# Reading the interface between a nanobody and RelE

The target is the bacterial addiction module toxin RelE: MSRIVTFYKTIDGRCPIQYFLDSLPSKVTQKVTWILSLLEDLDVVPSSYFKKLVGTEEIWECRIQFGSNAYRIFCFFVDNSVIVLTHGFIKKSQKIPKYEIEKAEAYRRDFLERRKRHE

The starting binder is a nanobody of 123 residues: QVQLQESGGGLVQAGGSLRLTCALSERTLGAKSVGWFRQPPGKEREFVASLVPSWGIAHYTDSVKGRFTISRDNAENTLYLQMNSLKTEDTAVYYCAASSGRGWDRPEDYDYWGQGTQVTVSS

The site on RelE includes strand residues Val5 and Phe7, helical residues from Gln18 to Glu40, and a loop holding Leu24 and Pro25. Numbering runs sequentially along each chain and follows no antibody scheme. All structures and outcomes here are computer predictions, and real binding may differ.

Every mutation is in the binder. Each mutant is built on the best design so far and compared with it.

## The CDR2 and CDR3 contacts

Q: Would you keep the Gly56Arg + Ala58Glu + Asp105His mutant or drop it?

A: Drop it; predicted binding suffers. In CDR2, Gly56 only grazes RelE's Gln18 and Ala58 has no lasting partner, while Asp105 in CDR3 hydrogen-bonds to RelE's Gln30. The mutant cannot be placed reliably on the target, and the blame cannot be divided among its mutations.

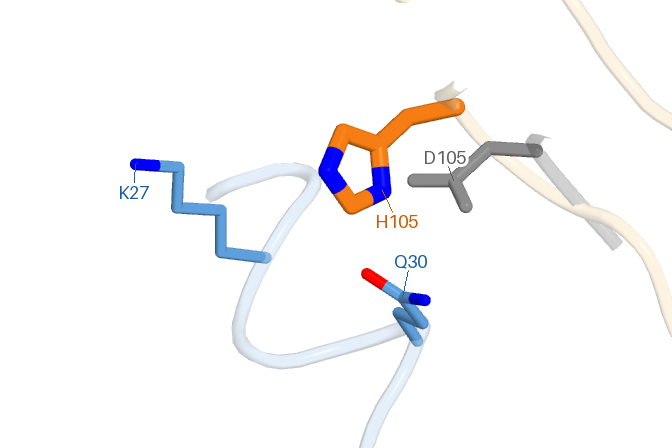
Asp105His near Lys27 and Gln30, with the old side chain gray, the new one orange and the target's residues blue. In every panel, a dashed line is a polar contact in that particular model; the text goes by what most predictions agree on, which may be fewer bonds.

Q: Could Trp55Met boost the binder's affinity?

A: No, it is predicted to reduce it. Trp55 in CDR2 lies against RelE's Val5, Phe7, Thr33, Leu36 and Glu40, and with methionine no dependable complex emerges. A slim, flexible chain probably cannot cover this largely hydrophobic patch as the broad indole ring does.

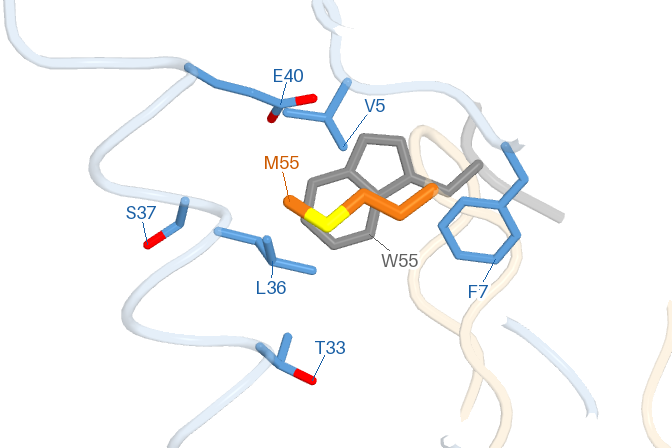
Trp55Met with target residues Val5, Phe7, Thr33, Leu36, Ser37 and Glu40.

Q: Suppose someone swaps in Ile57Asn + Arg102Thr + Arg106Tyr. Is that an upgrade?

A: No, a predicted downgrade. Ile57 in CDR2 touches RelE's Leu21. In CDR3, Arg102 rests against the target's Ser37 and forms a salt bridge with Glu40, while Arg106 holds nothing consistently. The mutant's placement is uncertain. Polar asparagine may suit a leucine neighbor poorly, but it is not tested alone.

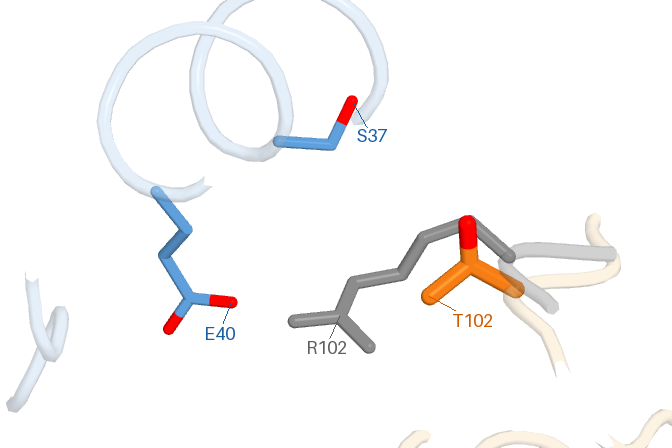
Arg102Thr near the target's Ser37 and Glu40, with the mutant laid onto the earlier design's pose.

Q: Does Ile57Tyr make this binder stickier?

A: No, it is predicted to be about equally sticky, and isoleucine stays. Tyrosine keeps the contact with RelE's Leu21 and also reaches Phe7, Gln18, Thr29 and Thr33. There is evidently room for a ring, but wider contact does not guarantee a better design.

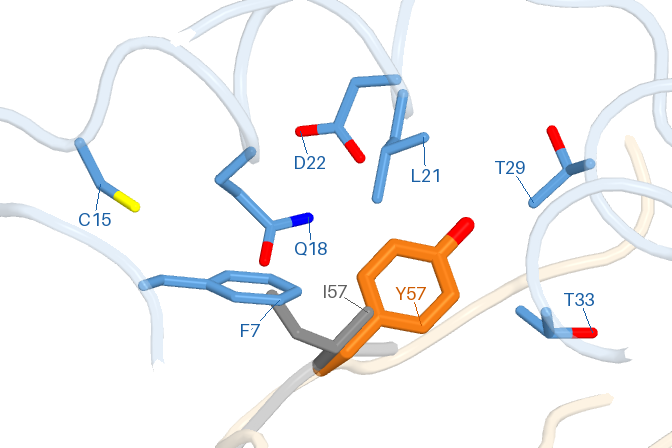
Ile57Tyr among target residues including Phe7, Gln18, Leu21, Thr29 and Thr33.

Q: Is binding increased, decreased or unchanged by Trp55Val + Ala58His + Arg102Ile?

A: Decreased, in the prediction. The mutant replaces both the ring that covers RelE's Val5, Phe7 and Leu36 and the arginine that pairs with Glu40, and it finds no convincing position. Valine's small size is a plausible cause, given the methionine result, though the other mutations may contribute.

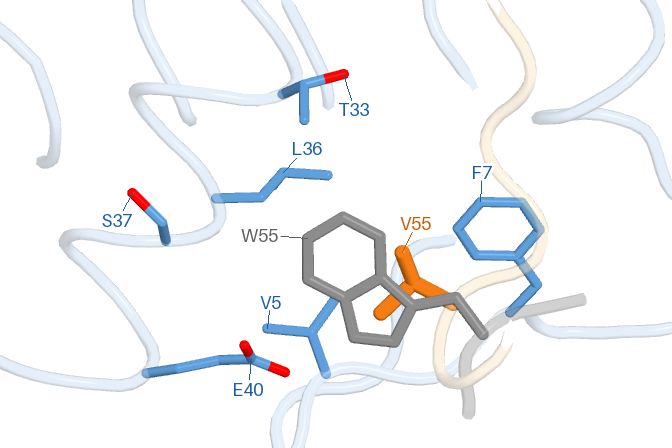
Trp55Val with target residues including Val5, Phe7, Leu36 and Glu40.

Q: In the model, does Gly56Ser + Asp105Asn + Arg106Glu tighten or loosen the complex?

A: It loosens the modelled complex, leaving the arrangement in doubt. Of the original residues, only Asp105 has a clear role, its hydrogen bond to RelE's Gln30. Asparagine can still form hydrogen bonds but lacks the charge, and position 106 flips from positive to negative. Either change, or the loss of glycine's flexibility, could matter.

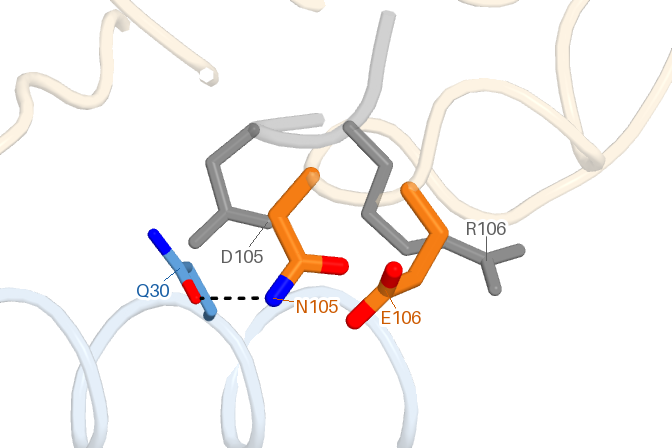
Asp105Asn + Arg106Glu near the target's Gln30.

## Around RelE's Gln18 and Gln30

Q: Would you keep Trp104Leu or drop it?

A: Drop it; binding is expected to suffer. Trp104 in CDR3 leans on RelE's Gln30 and Thr33, whereas the leucine mutant has no trustworthy fit. Leucine may match this polar stretch of helix poorly, but the contacts do not settle the reason.

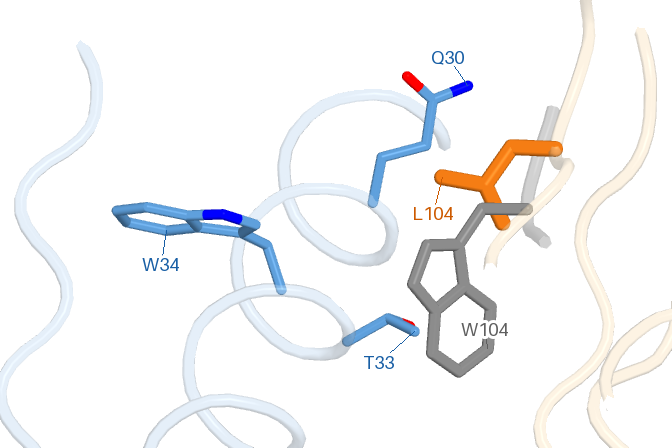
Trp104Leu beside the target's Gln30, Thr33 and Trp34.

Q: Could Ala58Tyr + Trp104Thr boost affinity?

A: Yes, the predicted gain is large, and this becomes the best design so far. Where Ala58 had no regular partner, Tyr58 lies against RelE's Gln18 and hydrogen-bonds to it through the backbone. Small, polar Thr104 keeps the contact with the target's Gln30 but gives up Thr33, and the binder's Asp105 gains a backbone hydrogen bond to Gln30. This mutant alone cannot apportion the credit.

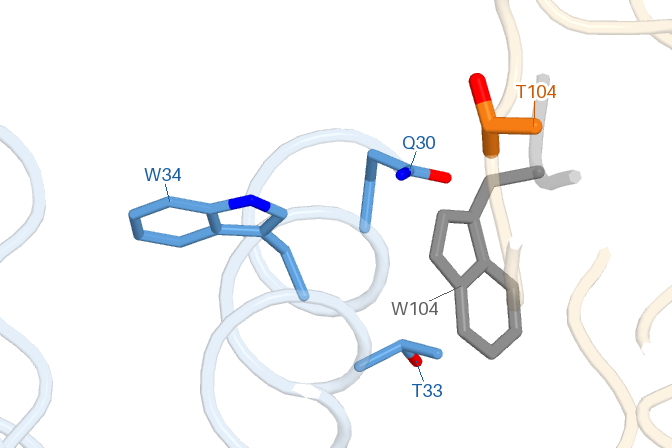
Trp104Thr beside the target's Gln30, Thr33 and Trp34.

Q: Suppose someone swaps in Gly103Ala. Is that an upgrade?

A: No, the model makes it a downgrade. Gly103 in CDR3 makes a backbone hydrogen bond to RelE's Gln30, which alanine loses. The binder's Asp105 trades its backbone bond to Gln30 for another hydrogen bond, Thr104 picks up RelE's Thr33, and Arg102 loses a salt bridge it has by now formed with RelE's Asp41. These scattered shifts suggest that the added methyl group reshapes the loop.

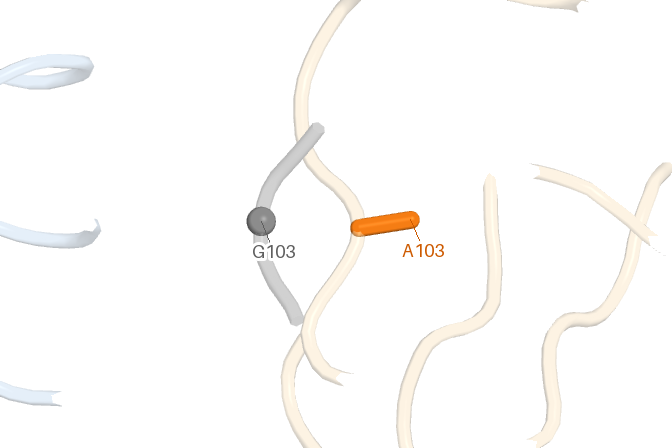
Gly103Ala, with the old binder laid onto the new pose and no target residue close enough to draw.

Q: Does Asp105Tyr make the binder stickier?

A: No, it is predicted to be less sticky. In the best design so far, Asp105 forms a salt bridge with RelE's Lys27 as well as the backbone bond to Gln30. Tyrosine touches Ser26 and Gln30 but makes neither bond, and the binder's His59 loses contact with RelE's Thr29. A negative charge seems more useful beside Lys27 than a ring.

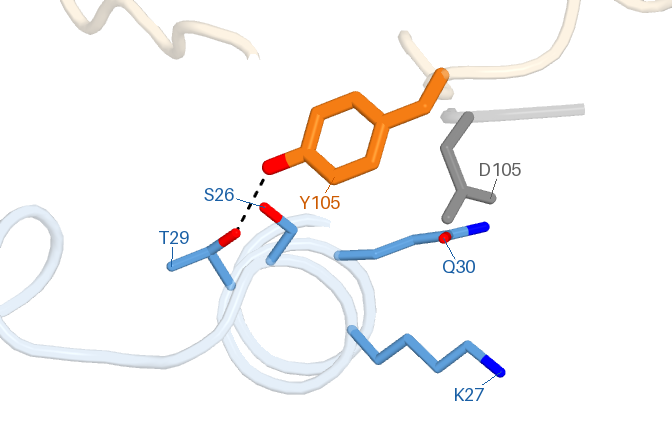
Asp105Tyr with target residues Ser26, Lys27, Thr29 and Gln30.

Q: How would you classify binding after Tyr58Ala: increased, decreased or unchanged?

A: Decreased, as computed. Alanine retains the backbone hydrogen bond to RelE's Gln18 but loses the side-chain packing, and a new bond from the binder's His59 to RelE's Thr33 does not compensate. This reversal isolates Tyr58 and suggests that its ring helps by covering Gln18.

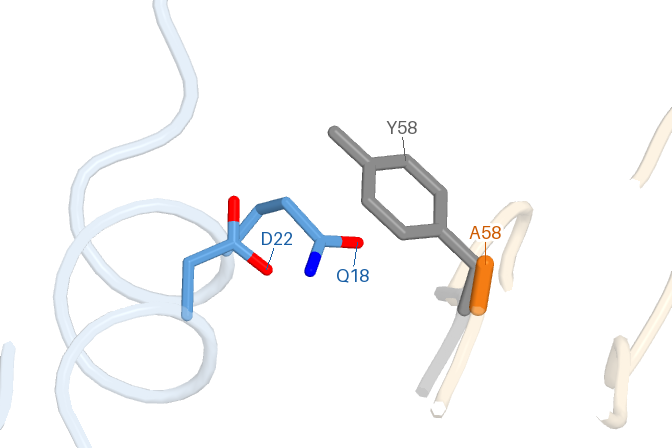
Tyr58Ala near the target's Gln18 and Asp22.

Q: Does Tyr58Ala + Arg102Asn + Thr104Ile tighten or loosen the modelled complex?

A: It loosens it greatly, and no credible placement remains. The mutant removes the ring against RelE's Gln18 and the charge that pairs with Glu40 and Asp41, and it puts a hydrophobic residue beside Gln30. Tyr58Ala alone preserves a defined complex, so the CDR3 mutations probably add to the damage.

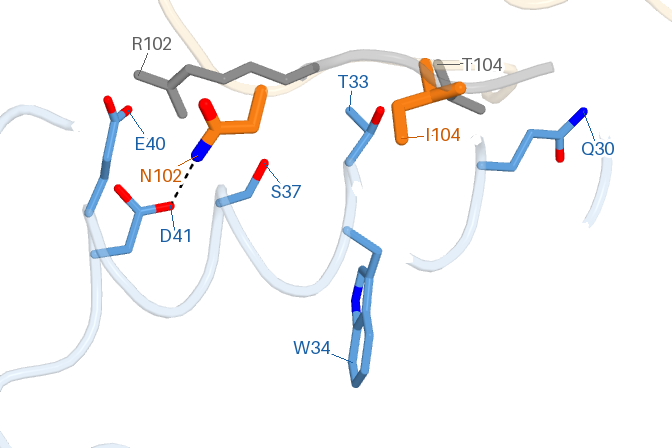
Arg102Asn + Thr104Ile near target residues including Gln30, Ser37, Glu40 and Asp41.

## Along CDR3 and beside RelE's Ser26

Q: Would you keep Gly101Ser or drop it?

A: Keep it; predicted binding improves, making this the best design so far. Neither glycine nor serine at this CDR3 position touches RelE consistently, so the contacts do not explain the gain. Serine might steady the loop by limiting backbone motion.

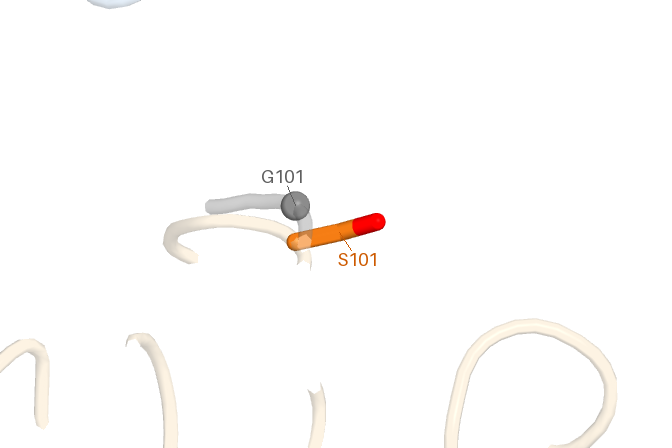
Gly101Ser, with no target residue close enough to draw.

Q: Could Ile57Phe + His59Arg + Thr104Asp boost affinity?

A: No, predicted affinity falls sharply. Phe57 adds RelE's Leu21, Thr29 and Thr33 to isoleucine's current partners, Phe7 and Gln18. Asp104 sits closer against Gln30 than threonine does, and the binder's Asp105 gains a hydrogen bond to RelE's Ser26.

In CDR2, however, Arg59 keeps one hydrogen bond to Ser26 but loses histidine's bond to that residue's backbone and its contact with Gln30. The binder's framework residue Asp62 lets go of Pro25 and the Ser26 backbone, and Trp55 loses Ser37. Disruption around Ser26 may outweigh the gains, though no single mutation can be blamed.

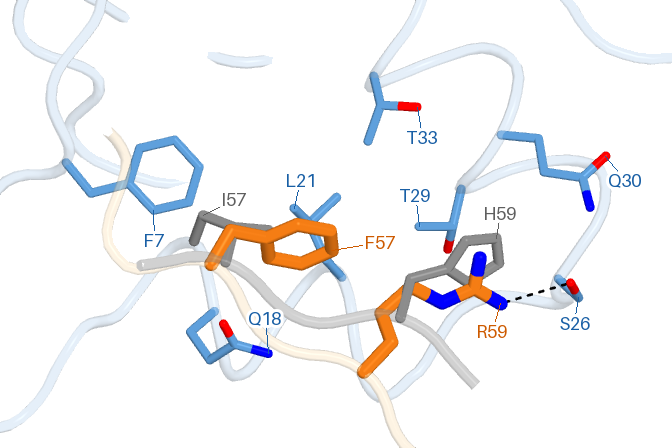
Ile57Phe + His59Arg with target residues including Phe7, Gln18, Leu21, Ser26 and Gln30.

Q: Suppose someone swaps in Arg102Val + Asp109Gly + Tyr110Trp. Is that an upgrade?

A: Yes, a predicted upgrade, and it is carried forward. Valine gives up arginine's salt bridges to RelE's Glu40 and Asp41 and nestles against Thr33 and Ser37. Lys32 in the binder's CDR1 now pairs with Glu40, perhaps compensating, while Gly103 loses its backbone bond to Gln30. CDR3 positions 109 and 110 have no persistent target partners before or after, but may act indirectly, so valine cannot take sole credit.

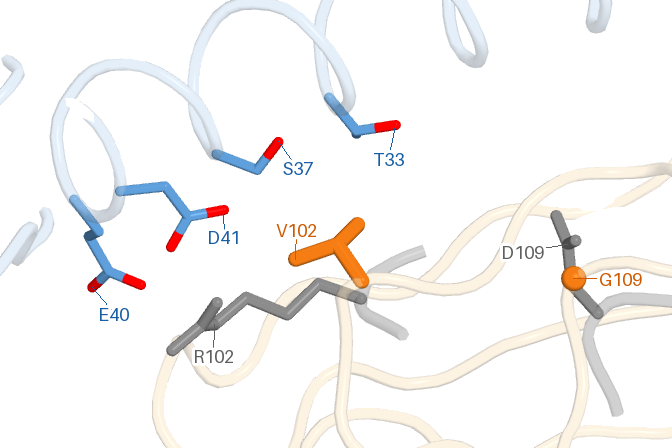
Arg102Val + Asp109Gly with target residues Thr33, Ser37, Glu40 and Asp41.

## The whole interface

The best design overall carries Ala58Tyr + Gly101Ser + Arg102Val + Trp104Thr + Asp109Gly + Tyr110Trp. It is predicted to bind far better than the start, with a confidently modelled interface.

Its sequence is: QVQLQESGGGLVQAGGSLRLTCALSERTLGAKSVGWFRQPPGKEREFVASLVPSWGIYHYTDSVKGRFTISRDNAENTLYLQMNSLKTEDTAVYYCAASSSVGTDRPEGWDYWGQGTQVTVSS

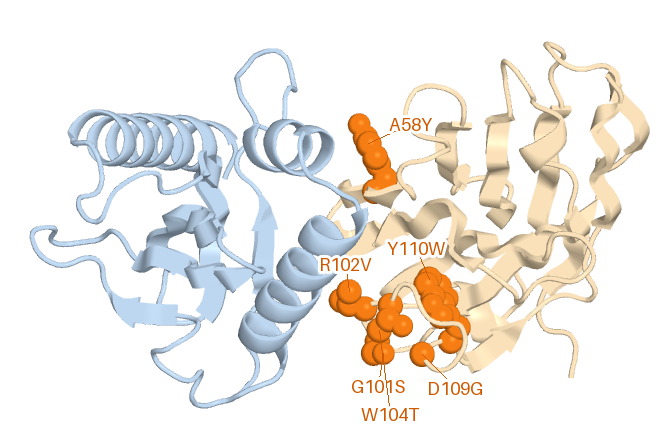
The final complex, with the target pale blue, the binder pale orange and side chains that differ from the start as orange spheres.

In CDR2, the predictions favor a broad aromatic side chain at 55, with tryptophan covering RelE's Val5, Phe7 and Leu36, and tyrosine at 58 against Gln18. Isoleucine suffices at 57. His59 and the framework residues Tyr60 and Asp62 hydrogen-bond to the target's Ser26, while the binder's Lys65 bonds to the backbone of Asp22 and Leu24.

In CDR3, they favor a negative charge at 105 facing RelE's Lys27, glycine at 103 and serine at 101. Threonine serves at 104 alongside Tyr58. Compact valine serves at 102 alongside Gly109 and Trp110, with the binder's Lys32 supplying a positive partner for RelE's Glu40.

The predictions argue against shrinking Trp55 or Tyr58, against alanine at 103, leucine at 104 or tyrosine at 105, and against combinations that disturb the hydrogen bonds around RelE's Ser26, even when they add contact elsewhere.